A valine exposed on a loop, with a proline just before it and an isoleucine just after, is the most distinctive feature of this site. It offers a binder a small greasy patch, and its backbone can also take part in hydrogen bonds. Around it lie a leucine on a nearby helix and a scattering of acidic residues, with an arginine among them. The target is a response regulator transcription factor from Chloroflexota, or possibly one domain of it. The binder is a nanobody of 122 residues. Every structure and every outcome described here was computed, not measured in a laboratory.

Target sequence: MTKDKGQKIKILIADDHALFREGLRSLLEDQRDIEVVGEAEDGLQVERMAQTLQPDVILMDINMPVIDGVEATRAILRQNDSIGIVVLTMHRQDEYVFDALRAGARAYLLKDTRSRRLLEVIRAVSQGQSVIEPDMASRLLKEFRRLGQAEAKPQPAYQKLTEQERRILSYVAEGASNKEIAEAMSLAERTVKNYLTVIFQKLQVNNRTEAAIRAVKDGLVR
Starting nanobody sequence: QVQLVESGGGSVQAGGSLRLSCAASGSVFSIKIAGWYRQAPGKQRELVAAISDEGDIRYADFVKGRFTISRDNAKNTVYLQMNSLKPEDTAVYYCKAHVVLGTPSGDEEEYWGQGTQVTVSS

Folding the sequences together gives this model.
Amino acid sequence: MTKDKGQKIKILIADDHALFREGLRSLLEDQRDIEVVGEAEDGLQVERMAQTLQPDVILMDINMPVIDGVEATRAILRQNDSIGIVVLTMHRQDEYVFDALRAGARAYLLKDTRSRRLLEVIRAVSQGQSVIEPDMASRLLKEFRRLGQAEAKPQPAYQKLTEQERRILSYVAEGASNKEIAEAMSLAERTVKNYLTVIFQKLQVNNRTEAAIRAVKDGLVR
Amino acid sequence: QVQLVESGGGSVQAGGSLRLSCAASGSVFSIKIAGWYRQAPGKQRELVAAISDEGDIRYADFVKGRFTISRDNAKNTVYLQMNSLKPEDTAVYYCKAHVVLGTPSGDEEEYWGQGTQVTVSS
Repeated sequence: MTKDKGQKIKILIADDHALFREGLRSLLEDQRDIEVVGEAEDGLQVERMAQTLQPDVILMDINMPVIDGVEATRAILRQNDSIGIVVLTMHRQDEYVFDALRAGARAYLLKDTRSRRLLEVIRAVSQGQSVIEPDMASRLLKEFRRLGQAEAKPQPAYQKLTEQERRILSYVAEGASNKEIAEAMSLAERTVKNYLTVIFQKLQVNNRTEAAIRAVKDGLVR
Repeated sequence: QVQLVESGGGSVQAGGSLRLSCAASGSVFSIKIAGWYRQAPGKQRELVAAISDEGDIRYADFVKGRFTISRDNAKNTVYLQMNSLKPEDTAVYYCKAHVVLGTPSGDEEEYWGQGTQVTVSS
């Protein structure tokens, strides 16, 4: 038995609606490469279970009681940014999309997304990729421009990336994780995190998902 | 009808302490999870602390050990003990709770309190 062939994608489902969770569990457990390792009904449960169960992917509802999915995402990824978070929501609201991606979610989908698409996104996110739908990418760019104008403060430490920073950003734009970047560039993960801190400051973004979007749309890489 | 009633706010000098209370009144069987949020003028509402009926607790980073959240299940009440208060803690503090109603179906609902002002002077 090899790790690759015997290893399933570990999923934690976080949603406060029992019937929806039962439906998701049934869909996911029909897949030979996916295992549901737990279900959470609120933001504190998902935070605890993420720590104890070490899932590869969390399906995160935004509308959970007291601590919403955006706050839970932020807390979880502060502790372990290798977990892929796919936000599921009943409603497309631009502010929530922004907040989820700023918190570090790797995908944002509506709950009525087709099963095949959800499974594709889960598998991509489990490999460290970010999946941003094209119409969401356009909305994010408009919001980035609006926020930049509201702050209206050209504080360019540097807009110019070094060659090394550009190489790292290229991996980020492809959806690579810090571990994958570290391996590809023969660097320690801590060194990659330090580079990303500088890159985020130069790009005036708050996380890797925002950096990836800006890199692609602004032609900073590739 | 269920209401969350906050109390314990007020004015205090920097370094002082306040204890906020949030009591769930009405037909409430239990509080499953509750938390405190705060909002300063012109700022976004932010989580301060949360506590569940399973004993899970989370504090925001800015708390840094100064606040303690607790609960009294017999009174359906959640508390926030705030010590070493700073002027930056000045805000309206809101309780948010997800409760099990005292109905036969055991329906669950989420409520906000109306808020209590905390003002910390230098």

Residues are numbered sequentially along each chain, not by an antibody scheme. On the target, the valine is V66, its neighbours are P65 and I67, and the helix leucine is L44. In the starting model, the binder's I33 in CDR1 packed on D42, L44, P65 and V66, while its framework Y37 hydrogen-bonded to the backbone of V66. Framework L47 and CDR2 residue A50 covered I67. Charge pairs surrounded this center: binder K32 with target E41, binder E54 and D56 with target R48, and binder R58 with target E47 and E71. In CDR3, K96 packed on V66, H98 on P65, and E110 on P65 with a hydrogen bond to the backbone of V66.

The first design carried three changes, A34R/I51L/H98Y. Predicted binding was greatly reduced, and the starting design remained the best. Before the changes, A34 in CDR1 lightly touched V66, I51 in CDR2 lightly touched L44, and H98 packed on P65. The new model gave no placement reliable enough to read contacts from. A34R put a large charged side chain where a small one had sat beside a valine, which may have contributed, but the three changes cannot be separated.

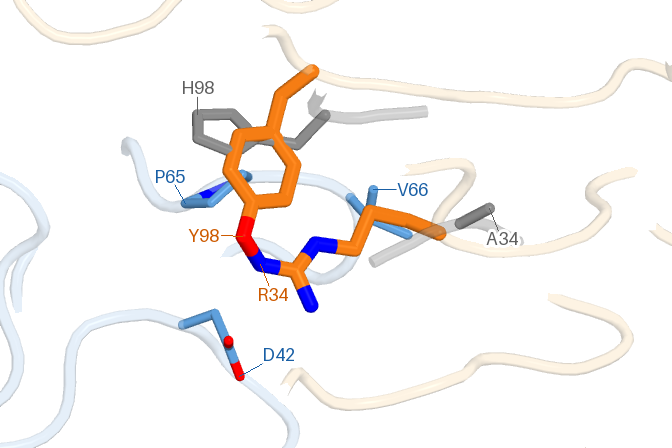
Close-up of H98Y and A34R, laid onto the earlier design's pose, with the old side chains in gray, the new ones in orange and target residues D42, P65 and V66 in blue. Here and below, any dashes link polar atoms that lie close in one sampled model; the text follows the consensus of the predictions, so the two can differ.

The next design made one change to the starting sequence, H98Q. Predicted binding was improved, so Q98 was carried forward. This CDR3 position sits over P65, and both the histidine and the glutamine packed on that proline. Glutamine is polar and uncharged, so it can rest against a proline and still hydrogen-bond nearby, but the listed contacts were the same before and after and do not explain the gain.

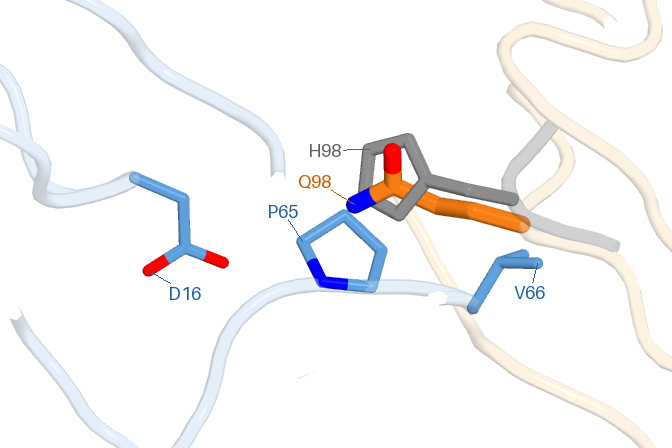
Close-up of H98Q, with target residues D16, P65 and V66.

R58Y/Q98N followed, built on the best design so far. Predicted binding was greatly reduced, and neither change was kept. R58, in CDR2, had packed on E47 and E71 and formed salt bridges with both, although it also sat near the like-charged R78 of the target. Q98 had packed on P65. No trustworthy placement came back for the new pair. Tyrosine cannot replace arginine's positive charge beside two glutamates, which is a plausible part of the loss; the effect of the shorter N98 cannot be told apart from it.

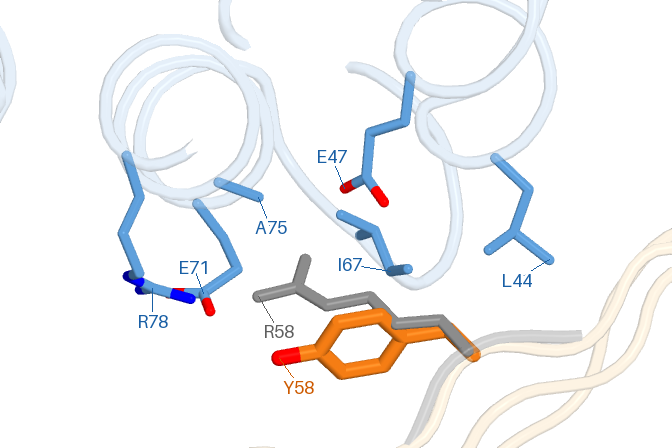
Close-up of R58Y, laid onto the earlier design's pose, with target residues L44, E47, I67, E71, A75 and R78.

Two CDR3 acids were then replaced together, E108K/E110Q. Predicted binding was improved, and this became the best design so far. E108 had made no steady contact with the target, whereas K108 formed salt bridges with D16 and E41. Q110 kept what E110 had done, packing on P65 and hydrogen-bonding to the backbone of V66. Elsewhere, Q98 gained a hydrogen bond to D16, E54 packed on Q45, and R58 packed on I67. The likely reason is that a positive charge suits this acidic edge better than a negative one, though the pair was tested as a unit.

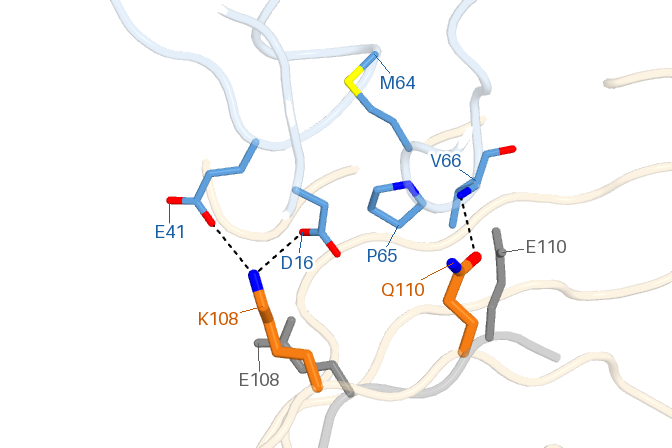
Close-up of E110Q and E108K, with target residues D16, E41, M64, P65 and V66.

K32I/R58N/Q98R came next. Predicted binding was greatly reduced, and the best design stayed as it was. Three working contacts were at stake: K32 with its salt bridge to E41, R58 with its salt bridges to E47 and E71, and Q98 with its hydrogen bond to D16 and packing on P65. The changed binder could not be placed with confidence. Two positive charges facing target acids had been removed, which probably hurt, but the share of each change is unknown.

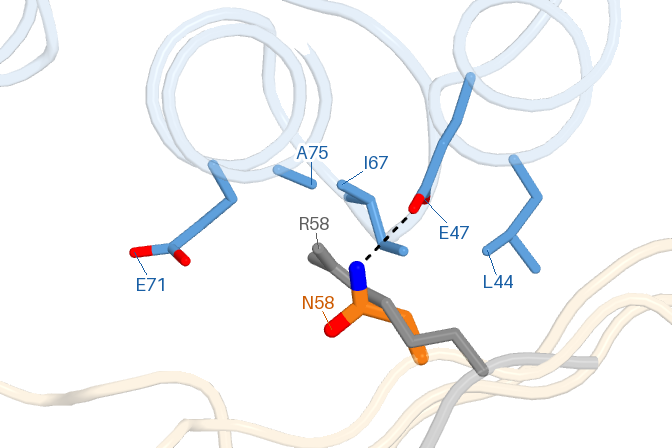
Close-up of R58N, with target residues L44, E47, I67, E71 and A75.

V100T/Q110E was tried on the best design so far. Predicted binding was essentially unchanged, and the pair was not carried forward. V100, in CDR3, had no steady contact with the target, and neither did T100. E110 packed on P65 and hydrogen-bonded to the backbone of V66, just as Q110 had; the only listed loss was E54 packing on Q45. Glutamine and glutamate are similar in size and both can hydrogen-bond, so position 110 appears to accept either. This hints that K108 mattered more than Q110 in the earlier gain, unless T100 hid a difference.

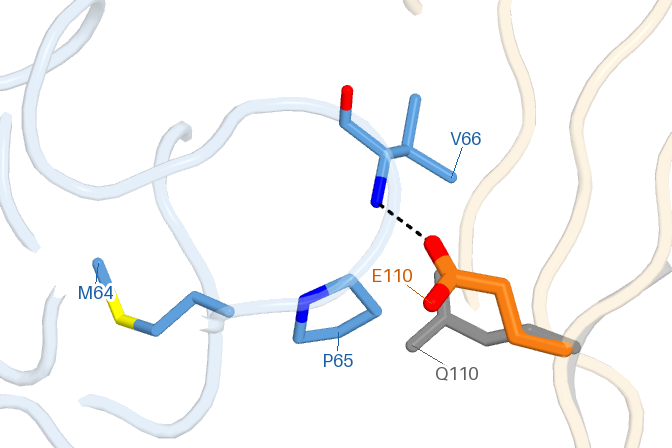
Close-up of Q110E, with target residues M64, P65 and V66.

A single CDR3 change, G102R, left predicted binding about where it was, and the best design so far kept its glycine. Neither G102 nor R102 made steady contact with the target, although R58 no longer packed on I67. With no partner for the new charge, little effect is what one would expect.

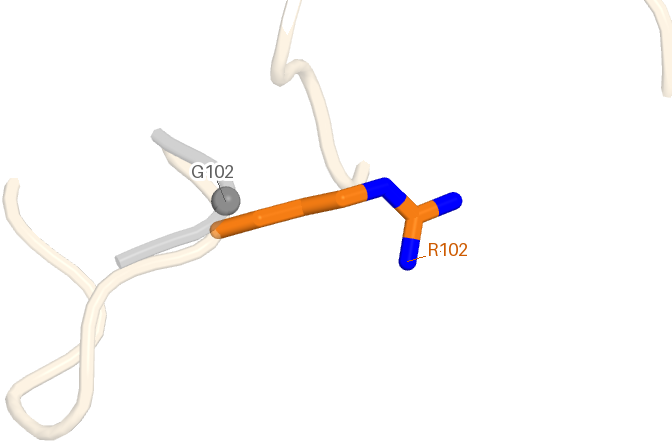
Close-up of G102R, where no target residue is close enough to be drawn.

S52N/R58K/V100T combined two CDR2 changes with one in CDR3. Predicted binding was improved, and all three were carried forward. S52 had only grazed L44, while N52 packed on it and hydrogen-bonded to D42. K58 kept the salt bridge with E47 and packed on L44 and E47, but gave up the arginine's link to E71 and its packing on I67. T100 again touched nothing steadily. The longer, polar asparagine may explain the gain, since it brought the clearest new contacts, but no design tested it alone.

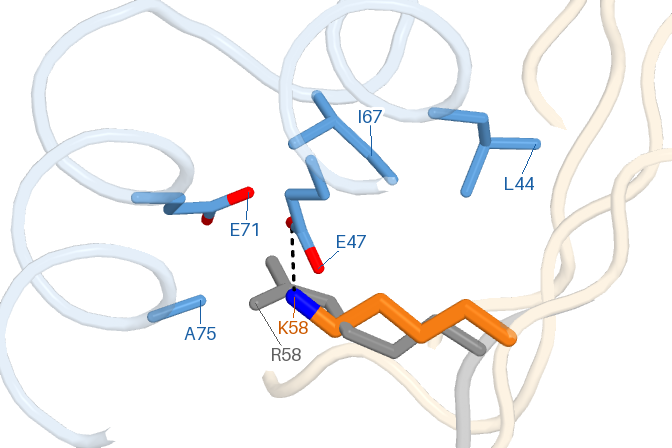
Close-up of R58K, with target residues L44, E47, I67, E71 and A75.

On this new best design, K32I/E54P was tested. Predicted binding was reduced, and both original residues stayed. K32 had held a salt bridge with E41, and I32 found no steady contact. E54 had hydrogen-bonded to Q45 and paired with R48, while P54 only brushed Q45. Both replacements are uncharged and cannot form those salt bridges, a likely cause of the loss, though the two positions were not separated.

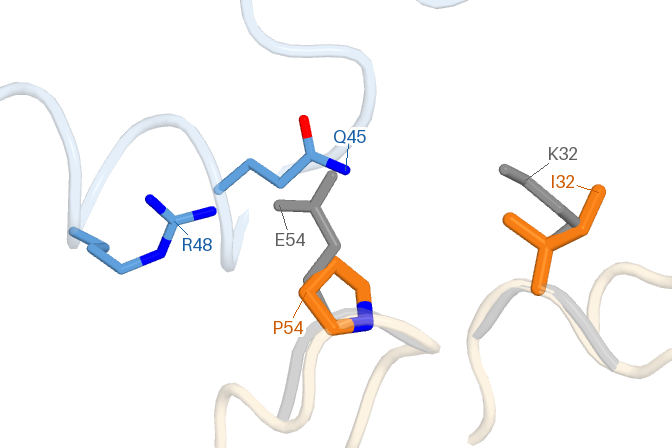
Close-up of E54P and K32I, with the old binder laid onto the new pose and target residues Q45 and R48.

I33L/N52L/K96V changed one residue in each CDR of the best design so far. Predicted binding was greatly reduced, and none of the three was kept. I33 had packed on D42, L44, P65 and V66, N52 had contacted D42 and L44, and K96 had packed on V66. In the new model the nanobody sat elsewhere: L33 lay against E22, L52 against L19 and E22, and V96 against L19. Losing the polar N52 and the charged K96 may have weakened the preference for the original site, but which change moved the binder is unclear.

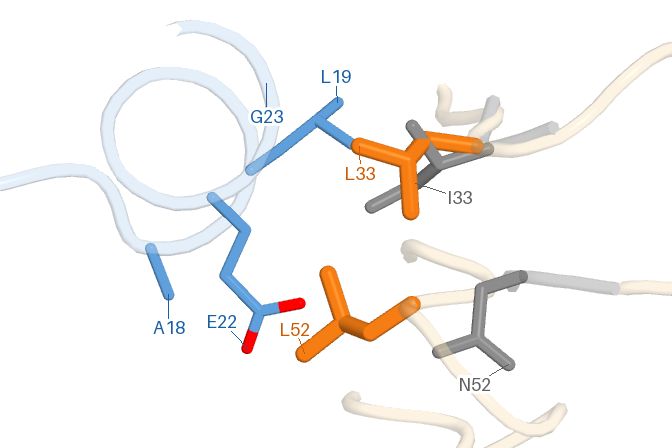
Close-up of I33L and N52L, with the old binder laid onto the new pose and target residues A18, L19, E22 and G23.

G35S, a single change in CDR1, reduced predicted binding, so G35 was retained. Glycine and serine alike made only slight contact with V66. The contacts therefore do not account for the loss; serine's extra bulk is one possibility.

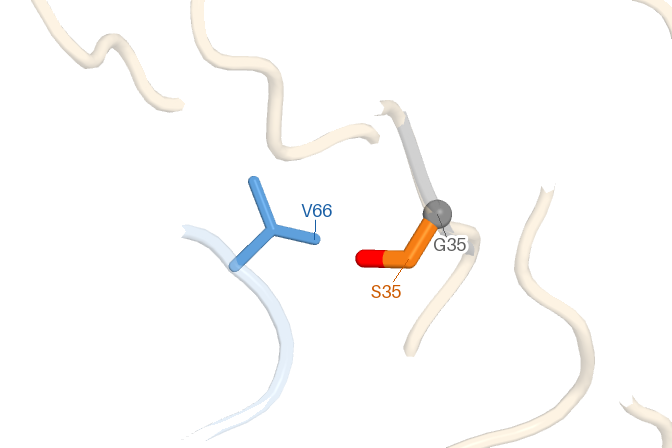
Close-up of G35S, with the old binder laid onto the new pose and target residue V66.

N52Y/D56I/A97I was the next set made on the best design so far. Predicted binding was greatly reduced, and the set was dropped. Y52 was well occupied, packing on D42, L44 and I67 and hydrogen-bonding to the backbone of P65 and I67. I56, however, only skimmed L44 and R48, where D56 had packed on both and paired with R48. I97 lost A97's slight touch on V66. The binder shifted, costing K32 its salt bridge with E41 and I33 its packing on D42 and L44, while K96 paired with D68 and framework Q44 reached R74 and R102. Tyrosine's bulk may have driven the shift, but the other changes could have contributed.

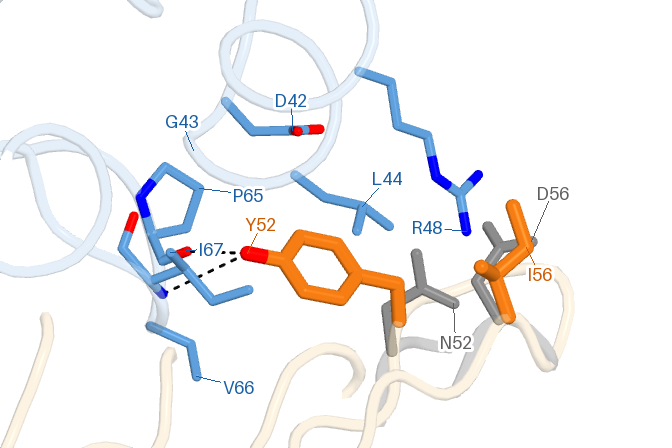
Close-up of N52Y and D56I, with the old binder laid onto the new pose and target residues D42, G43, L44, R48, P65, V66 and I67.

I33Y/D56L again paired a CDR1 change with one in CDR2. Predicted binding was greatly reduced, and I33 and D56 remained. Y33 still packed on D42, P65 and V66 but lost L44. L56 packed on L44, Q45 and R48, yet could not form the salt bridge D56 had made with R48, and E54 lost its own salt bridge there too. The missing negative charge at 56 is a reasonable suspect, with Y33 as a possible partner in the loss.

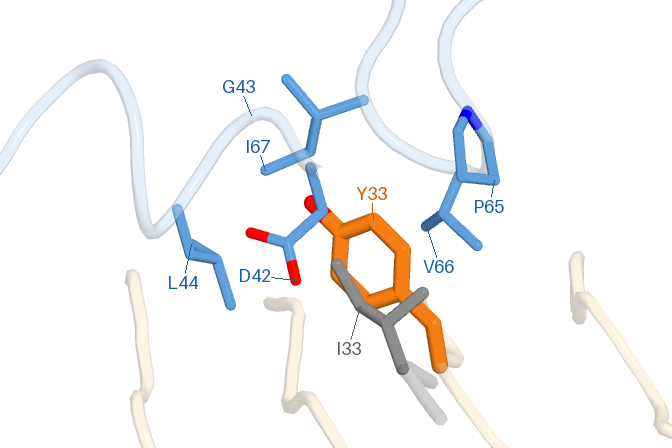
Close-up of I33Y, with target residues D42, G43, L44, P65, V66 and I67.

A34M/Q110Y was then tried on the best design so far. Predicted binding was greatly reduced, and neither change was adopted. M34 touched V66 as lightly as A34 had. Y110 still packed on P65 and gained a hydrogen bond to D16, but gave up Q110's bond to the backbone of V66. K96 no longer packed on V66, and E54 lost its hydrogen bond to Q45, while K58 gained a salt bridge with E71. The larger side chains may have disturbed the fit around V66, though the pair leaves the source open.

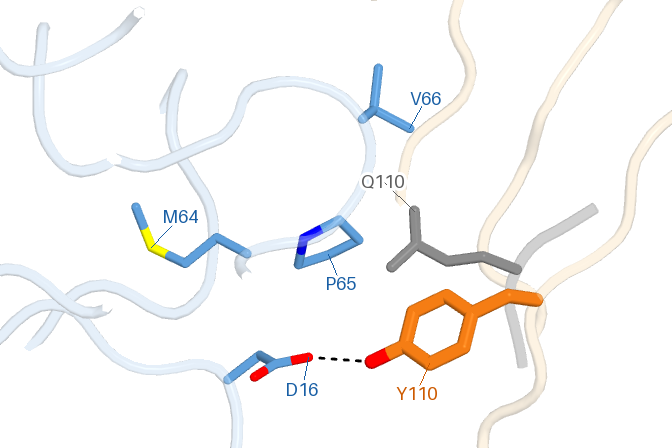
Close-up of Q110Y, with target residues D16, M64, P65 and V66.

K58Y was tested alone. Predicted binding was reduced, and K58 was kept. The lysine had packed on L44 and E47 and formed a salt bridge with E47; the tyrosine only lightly touched L44, E47 and I67, and A50 stopped packing on L44. Tyrosine has no positive charge to offer E47, the likeliest reason for the loss.

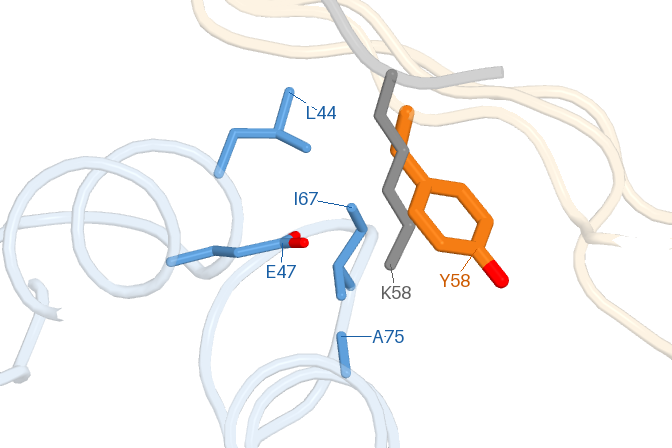
Close-up of K58Y, with target residues L44, E47, I67 and A75.

The overall best was therefore the design carrying S52N/R58K/H98Q/V100T/E108K/E110Q relative to the start, with predicted binding greatly improved. Its modelled interface was confident. There, K108 hydrogen-bonded to the backbone of D16, and Q98 hydrogen-bonded to D16 while packing on P65.

Final nanobody sequence: QVQLVESGGGSVQAGGSLRLSCAASGSVFSIKIAGWYRQAPGKQRELVAAINDEGDIKYADFVKGRFTISRDNAKNTVYLQMNSLKPEDTAVYYCKAQVTLGTPSGDKEQYWGQGTQVTVSS

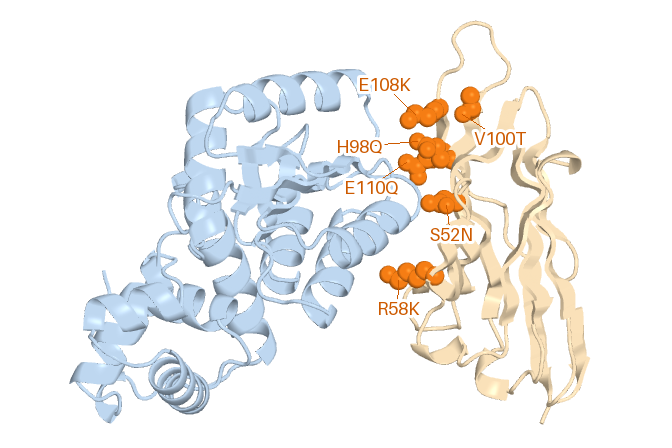
The whole final complex, with the target in pale blue, the binder in pale orange and the side chains that differ from the start as orange spheres.

The predictions favor a binder that covers P65, V66, I67 and L44 with a compact center and meets the surrounding charges with opposite ones. I33, Y37, L47 and A50 supply much of that center; leucine and tyrosine at 33 appeared only in designs that lost ground, always with other changes. Position 58 wants a positive charge facing E47: lysine served well, and tyrosine was worse when tested alone. Lysine at 32 facing E41, and acids at 54 and 56 facing R48, also look worth keeping, though their replacements were tested only in combination. Asparagine suits position 52, where it can reach D42 and L44, and bulkier leucine or tyrosine came with a moved binder. In CDR3, glutamine at 98 improved on histidine by itself, lysine at 108 is favored near D16 and E41, and 110 seems to accept glutamine or glutamate. Glycine is preferred at 35, and a small residue at 34 is the safer choice. Positions 100 and 102 touch little and appear tolerant. The main things to avoid are uncharged residues where a salt bridge is available and added bulk close to V66.